Client: The target is pyridoxamine 5'-phosphate oxidase from Bacteroidota, possibly just one domain of it.

Target sequence: MMINTDFLYSFIARHPYAVVASVNEENRPESALVGIAVTPELEIIFDTVRASRKYKNLLLHPATAVVIGWENEQTLQLEGNARLLSDKQDHHLLETYFTAFPDGRDRIKTMDGLVHFCIKPNWIRFSDFIHHVIKEEYF

Starting binder: GLTPLQRDHLDAVKAAVDDESLSTSEVIAAGYRANLDFLRRSRAAGVSEDDIYESLAKLPFILNAWLDKRAGRGADVDPEDVYAD

Predicted starting complex, target first:
Amino acid sequence: MMINTDFLYSFIARHPYAVVASVNEENRPESALVGIAVTPELEIIFDTVRASRKYKNLLLHPATAVVIGWENEQTLQLEGNARLLSDKQDHHLLETYFTAFPDGRDRIKTMDGLVHFCIKPNWIRFSDFIHHVIKEEYF
Amino acid sequence: GLTPLQRDHLDAVKAAVDDESLSTSEVIAAGYRANLDFLRRSRAAGVSEDDIYESLAKLPFILNAWLDKRAGRGADVDPEDVYAD
């Protein structure tokens, strides 16, 4: 089995949800379930609201970790840095998210405080415990 | 224009970015410490939580632009322009 960028992209792309970890102002971990989209460059896009703990945490400290997938003994761990997206500068990334979640366009217009983050990966590890495969990628 | 607290905040982050002995991870960690200092000093000065986080929301764009420039990727950014939005 060839585990390359295309494989990692396909694995992530078929998982609409992930768990994102962040660090609060007391340097303690917090996690949350988020809907995700992914680019071919393995960037992860998700939405949240300004009122959320993860919004405040990621503005304080952009370092984050993500877990994607828990079925069939397969999982992916990703670490990277999150940044807040803007309509002016990040149209391409926002379109990637809206392709995965079309109702997200309506939410941006109707929900107070809706924002998007992009996580640029530093490191990814894919694990398949049935076939005893581990693949790491550094960026 | 930038407030004195915003100026101090940006100066601390820029000093970390300009220190070529620091790795990207070390710059980001210094950024976290600068963000905490800004948060705490702003609270002590009576700035509202909404205004504090509005300011914090502008920094990721500036920091990422500075990190990209440091890595040879991209143009400098003027923080005055970012805070004017």

Consultant: All the structures and effects on binding I describe come from computer predictions, not measurements.

Client: What does Y32W do? Tyr32, in the binder's second helix, lies against the target's Leu60 and His61 and hydrogen-bonds to its Asn24 backbone.

Consultant: Predicted affinity falls, so Tyr32 stays. Tryptophan still reaches Leu60 and His61 but loses the hydrogen bond, and its larger ring may fit less well.

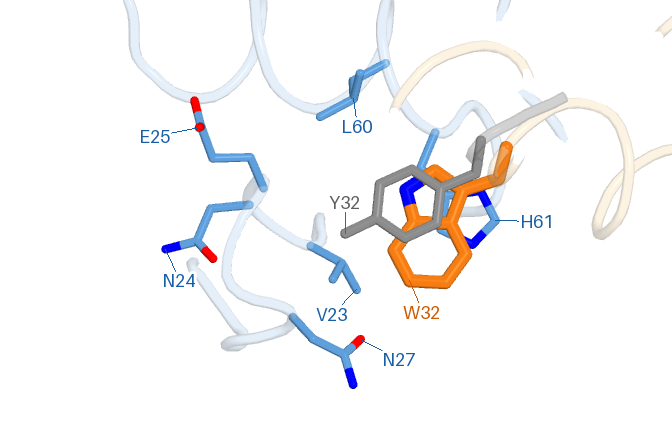
Y32W beside Asn24, Leu60 and His61, with the old side chain gray, the new one orange and target residues blue. The close-ups each come from a single predicted structure, whose polar contacts are dashed; a bond that most other predictions lack is treated as absent in the text.

Client: What about R43N? Further along that helix, Arg43 forms a salt bridge with the target's Glu25.

Consultant: That is computed to be highly unfavorable. Asn43 makes no lasting target contact, and binder Tyr32 loses its hydrogen bond. Asparagine is short and neutral, and a new salt bridge from binder Glu49 to target Lys56 apparently cannot compensate.

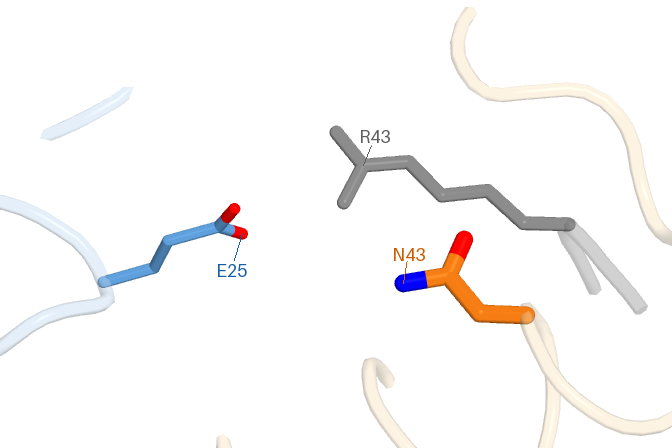
R43N with the target's Glu25.

Client: And R40Y? Binder Arg40 hydrogen-bonds to the backbone of that same glutamate.

Consultant: Predicted affinity rises, and this mutant becomes the parent sequence. Tyr40 has no persistent contact with the target here, so the contacts leave the gain unexplained.

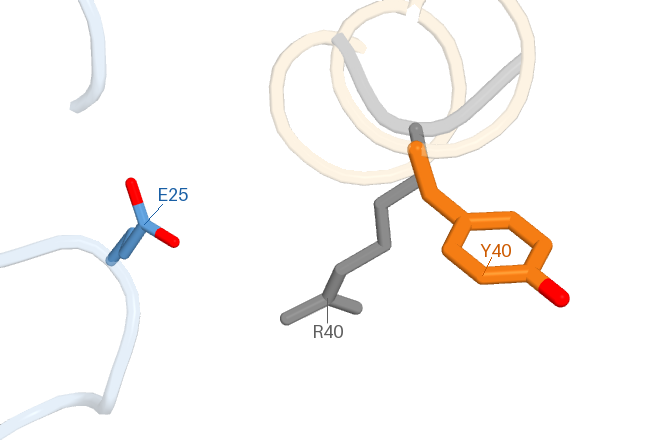
R40Y with the target's Glu25.

Client: Ile28, early in the second helix, rests on the target's Pro62. How does I28Y fare?

Consultant: It is expected to reduce affinity, so Ile28 remains. Tyrosine keeps Pro62 and also reaches target Asn81, but binder Arg73 now sits near target Lys120. Those like charges or the ring's bulk might count against it.

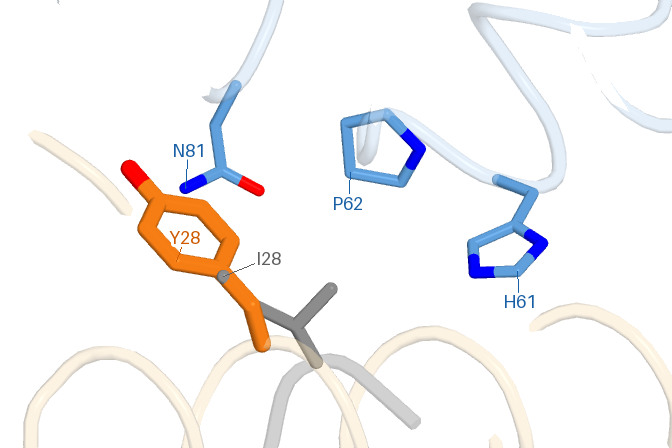
I28Y among the target's His61, Pro62 and Asn81.

Client: What happens with L36F? Binder Leu36 nestles against the target's Glu25 and Leu60.

Consultant: The mutation is predicted to be harmful. Phenylalanine keeps only Leu60, while binder Ile28 leaves Pro62 and Tyr32 loses its hydrogen bond. Binder Phe61 gains contacts with target Leu84 through Ser86, suggesting that the bulky ring shifts the whole binder.

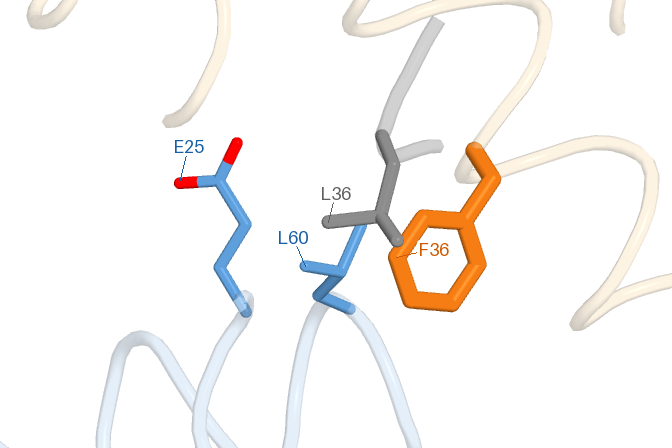
L36F with the target's Glu25 and Leu60.

Client: Suppose the isoleucine against target Pro62 gets smaller, with I28T?

Consultant: Predicted affinity drops. Threonine still meets Pro62, but binder Leu36 slips off target Leu60. A smaller, more polar side chain may support this end of the helix less well.

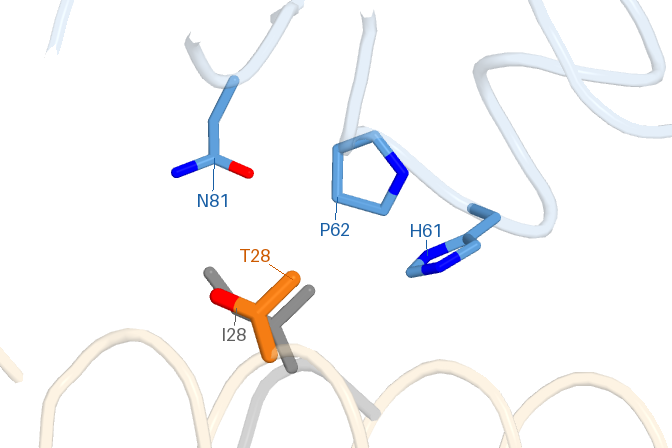
I28T near the target's His61, Pro62 and Asn81.

Client: In the binder's third helix, Leu56 only grazes the target's Leu59 and Leu60. What does L56R do?

Consultant: It is expected to reduce affinity sharply, and no reliable binding arrangement emerges. A long, charged side chain is probably hard to accommodate beside those leucines, and it might also disturb the binder's own fold.

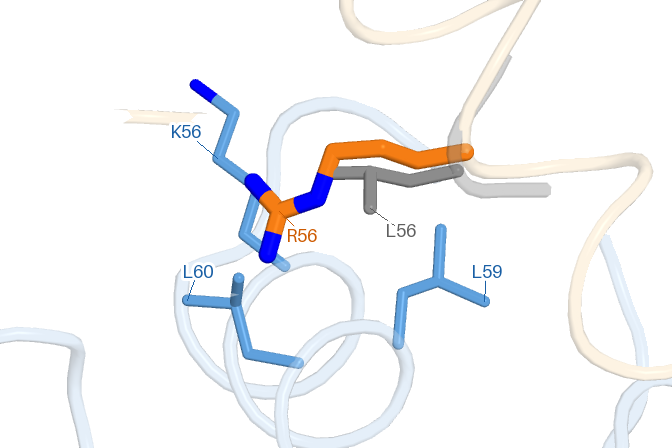
L56R laid onto the parent's pose, with the target's Lys56, Leu59 and Leu60.

Client: And P60N, in the same helix? Binder Pro60 just brushes target Leu59.

Consultant: This is computed to be favorable, so the parent sequence now carries R40Y+P60N. Asn60 settles against Leu59 and hydrogen-bonds to the target's Leu84 backbone, which proline cannot do. Binder Ile28 and Asn64 also reach target Asn81 and Arg83, respectively, though Leu36 leaves target Leu60. The new bond is a likely reason, and removing a proline may ease the helix.

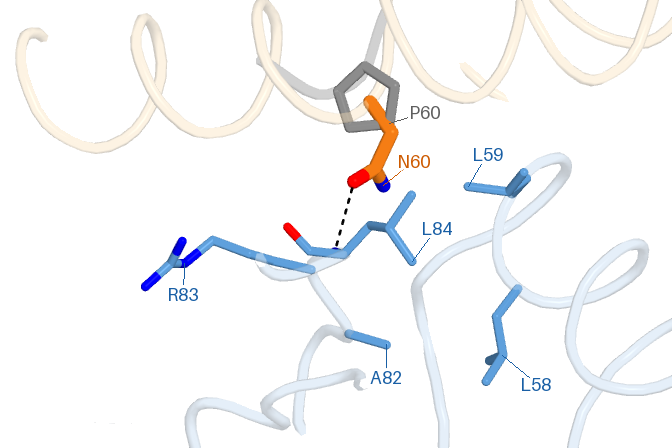
P60N with the target's Leu59, Ala82, Arg83 and Leu84.

Client: How about R43H+F61N? Binder Arg43 pairs with target Glu25, and binder Phe61 leans on target Gln89.

Consultant: Predicted affinity falls steeply. His43 holds no steady contact, and Asn61 merely skims target Arg83. Losing the salt bridge would fit the R43N result, since histidine is shorter than arginine and mostly neutral, but I cannot separate the two mutations.

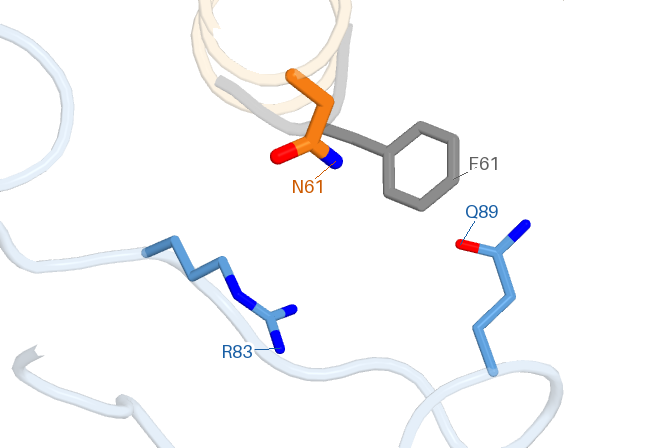
F61N with the target's Arg83 and Gln89.

Client: Binder Asn64 lies against target Arg83. What comes of N64Q?

Consultant: It is computed to be unfavorable. Glutamine retains Arg83, but contacts shuffle: binder Ile28 leaves target Pro62, and binder Asn35 and Asn60 lose their hold on target Leu59, while others form nearby. The extra length may nudge the binder out of place.

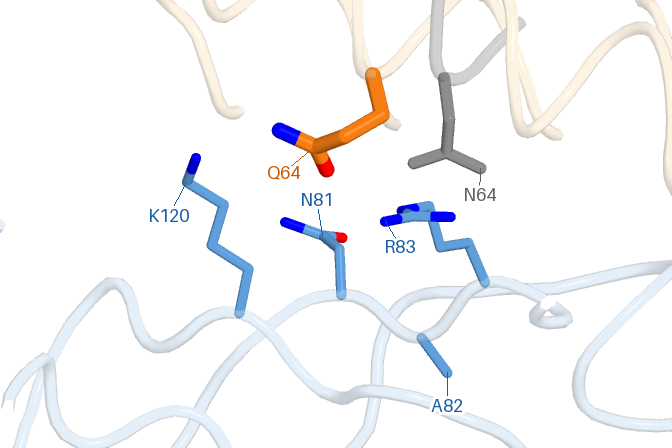
N64Q near the target's Asn81, Arg83 and Lys120.

Client: What about A29V, where the binder's alanine hardly reaches target His61?

Consultant: It is predicted to be harmless but no help, so Ala29 stays. Valine makes equally little contact, presumably because this position is at the edge of the interface.

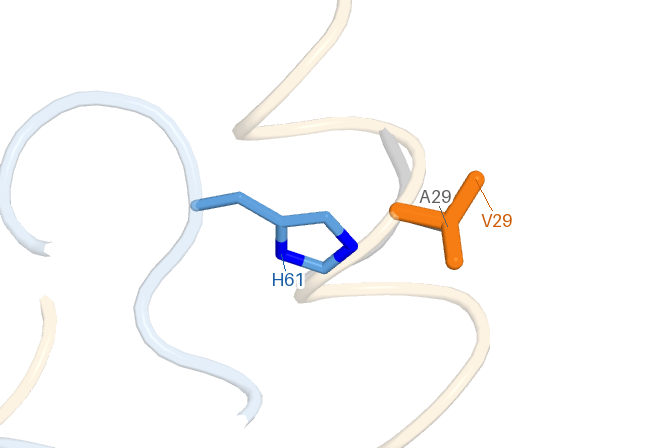
A29V with the target's His61.

Client: And Y53L+A57G? In the third helix, Tyr53 rests against target Lys56, and Ala57 lightly touches target Tyr55, Leu59 and Leu84.

Consultant: Together they are expected to reduce affinity. Leu53 meets Tyr55 and Lys56, while Gly57 stays marginal. Binder Leu39 loses target Leu60, and binder Arg43 approaches the similarly charged Lys56. Glycine may also loosen the helix, but either mutation could be responsible.

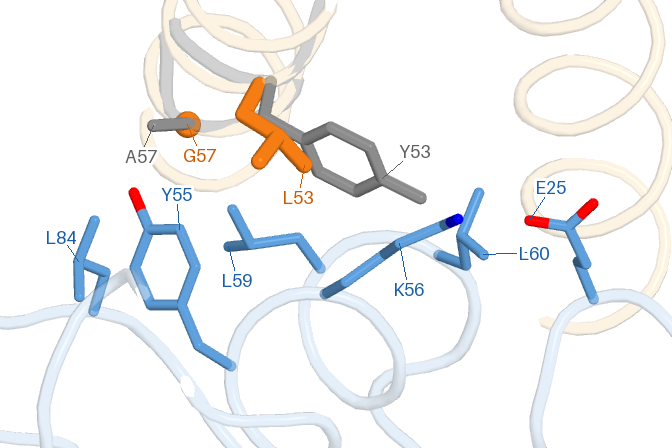
Y53L+A57G with the target's Tyr55, Lys56, Leu59 and Leu84.

Client: What does Y32M do to the binder tyrosine's contacts with target Asn24, Leu60 and His61?

Consultant: It is predicted to be very harmful. Methionine keeps only His61. Since tryptophan retained Leu60 and cost less, a flat aromatic ring seems important here.

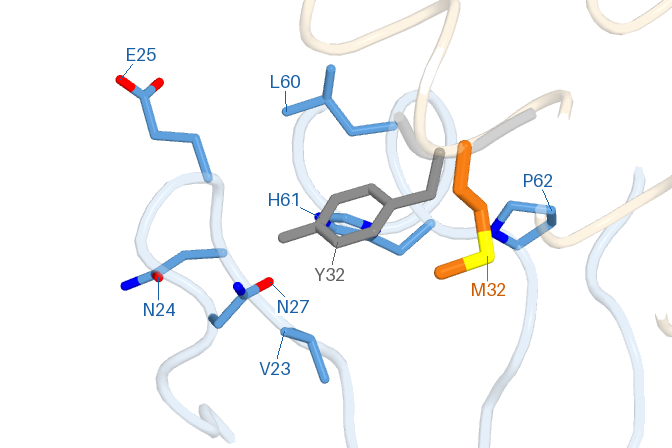
Y32M among the target's Asn24, Leu60 and His61.

Client: In the present parent sequence, Leu36 sits against target Glu25. How does L36N do?

Consultant: Predicted affinity plunges. Asparagine scarcely reaches target Leu60. Binder Tyr32 shifts from target Asn24 and Leu60 toward Pro62 and Ala63, and binder Ile28 loses Pro62. Taken with L36F, this suggests that both leucine's shape and its nonpolar character matter.

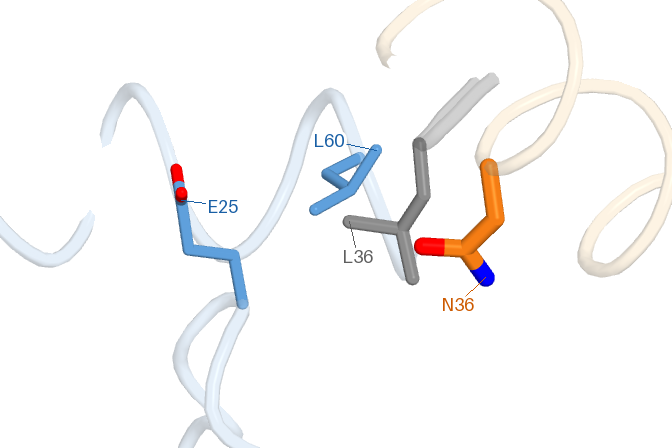
L36N with the target's Glu25 and Leu60.

Client: What about I28D+Y32F? Binder Ile28 touches target Pro62 and Asn81, while Tyr32 bonds to the Asn24 backbone and covers Leu60 and His61.

Consultant: Predicted affinity is essentially unchanged, and the parent sequence stands. Asp28 meets target Ala63 and hydrogen-bonds to Asn81. Phe32 loses the backbone bond but keeps Leu60 and His61 and adds target Val23. The ring may matter more than the hydroxyl, or one mutation may offset the other.

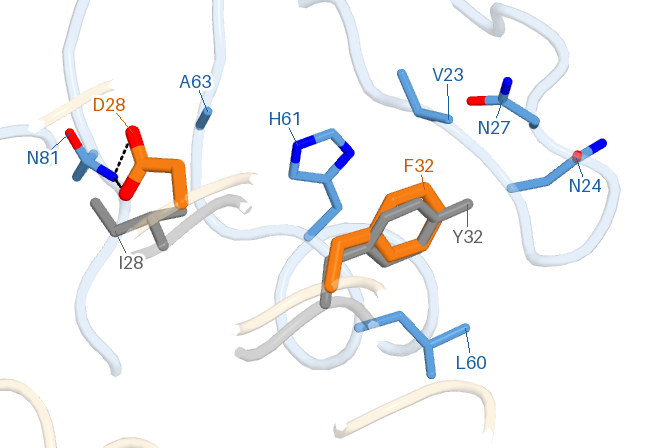
I28D+Y32F with the target's Val23, Asn24, Leu60, His61, Ala63 and Asn81.

Client: And D85E? The binder's C-terminal aspartate has no regular contact with the target.

Consultant: It is computed to be neutral and is not kept. Glutamate makes no lasting contact either, as one might expect from a similar acid on a loose tail.

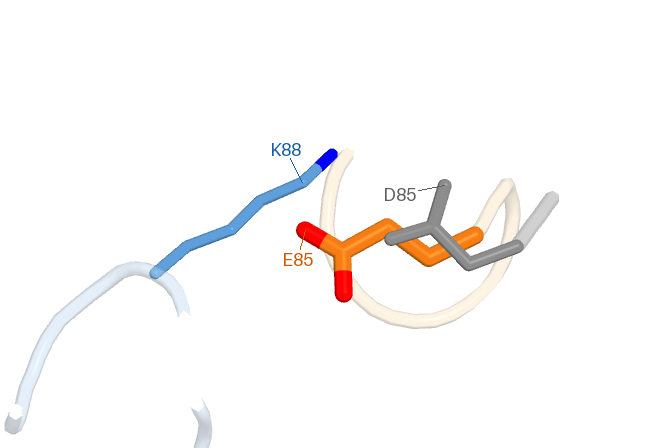
D85E with the target's Lys88.

Client: What does N35S+K69A do? Asn35, in the second helix, touches target Leu60 and hydrogen-bonds to the Leu59 and Leu60 backbone. Lys69, in the third, has no steady target contact.

Consultant: The pair is expected to enhance affinity and joins the parent sequence. Ser35 gives up those bonds but stays against Leu60, and Ala69 remains off the interface. Binder Leu36 and Leu56 now press on Leu60, and Tyr32 reaches target Asn27. The smaller serine may allow a closer fit, though neither mutation can be credited alone.

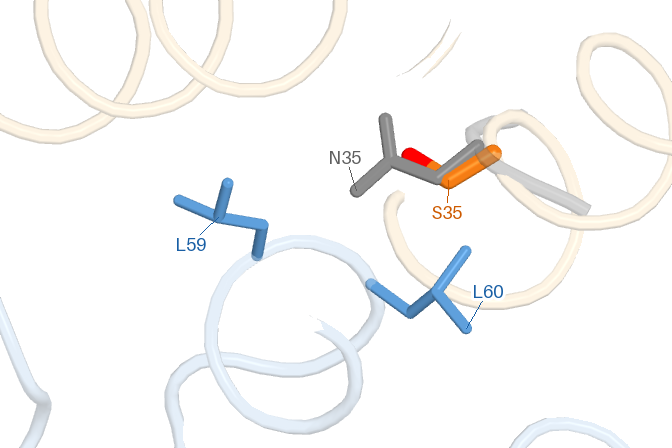
N35S with the target's Leu59 and Leu60.

Client: Which design comes out best overall?

Consultant: The one carrying N35S+R40Y+P60N+K69A. Its predicted affinity is far above the starting binder's, and its interface is modelled with confidence.

Best sequence: GLTPLQRDHLDAVKAAVDDESLSTSEVIAAGYRASLDFLYRSRAAGVSEDDIYESLAKLNFILNAWLDARAGRGADVDPEDVYAD

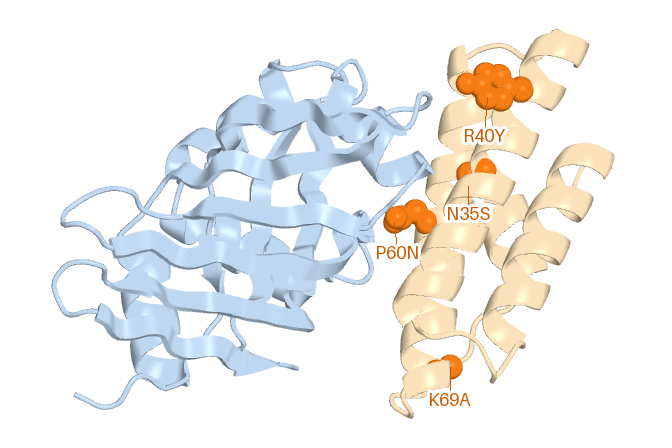
The final complex, with the target pale blue, the binder pale orange and side chains that differ from the start as orange spheres.

Client: So what does this target want from a binder?

Consultant: The predictions favor nonpolar side chains around the target's Leu59 and Leu60, supplied by binder Leu36, Leu39 and Leu56, with a small serine at 35 in the best design. Binder position 32 wants a ring of tyrosine's size over target Leu60 and His61. Ile28 suits target Pro62, although aspartate is tolerated there alongside Phe32.

Polar contacts frame that patch. The predictions favor binder Arg43 for its salt bridge to target Glu25, and Asn60, which in the final model bonds to the target's Ala82 and Leu84 backbone. Tyr40 reaches the Glu25 backbone in that model too. Binder Tyr53, Phe61 and Asn64 rest against target Lys56, Gln89 and Arg83, respectively, though only Asn64 is varied alone.

They disfavor giving up Arg43, placing arginine at binder position 56, switching Leu36 to a bulky or polar residue, using methionine or tryptophan at 32, using tyrosine or threonine at 28, and lengthening Asn64. Conservative swaps at peripheral positions 29 and 85 are predicted to make little difference.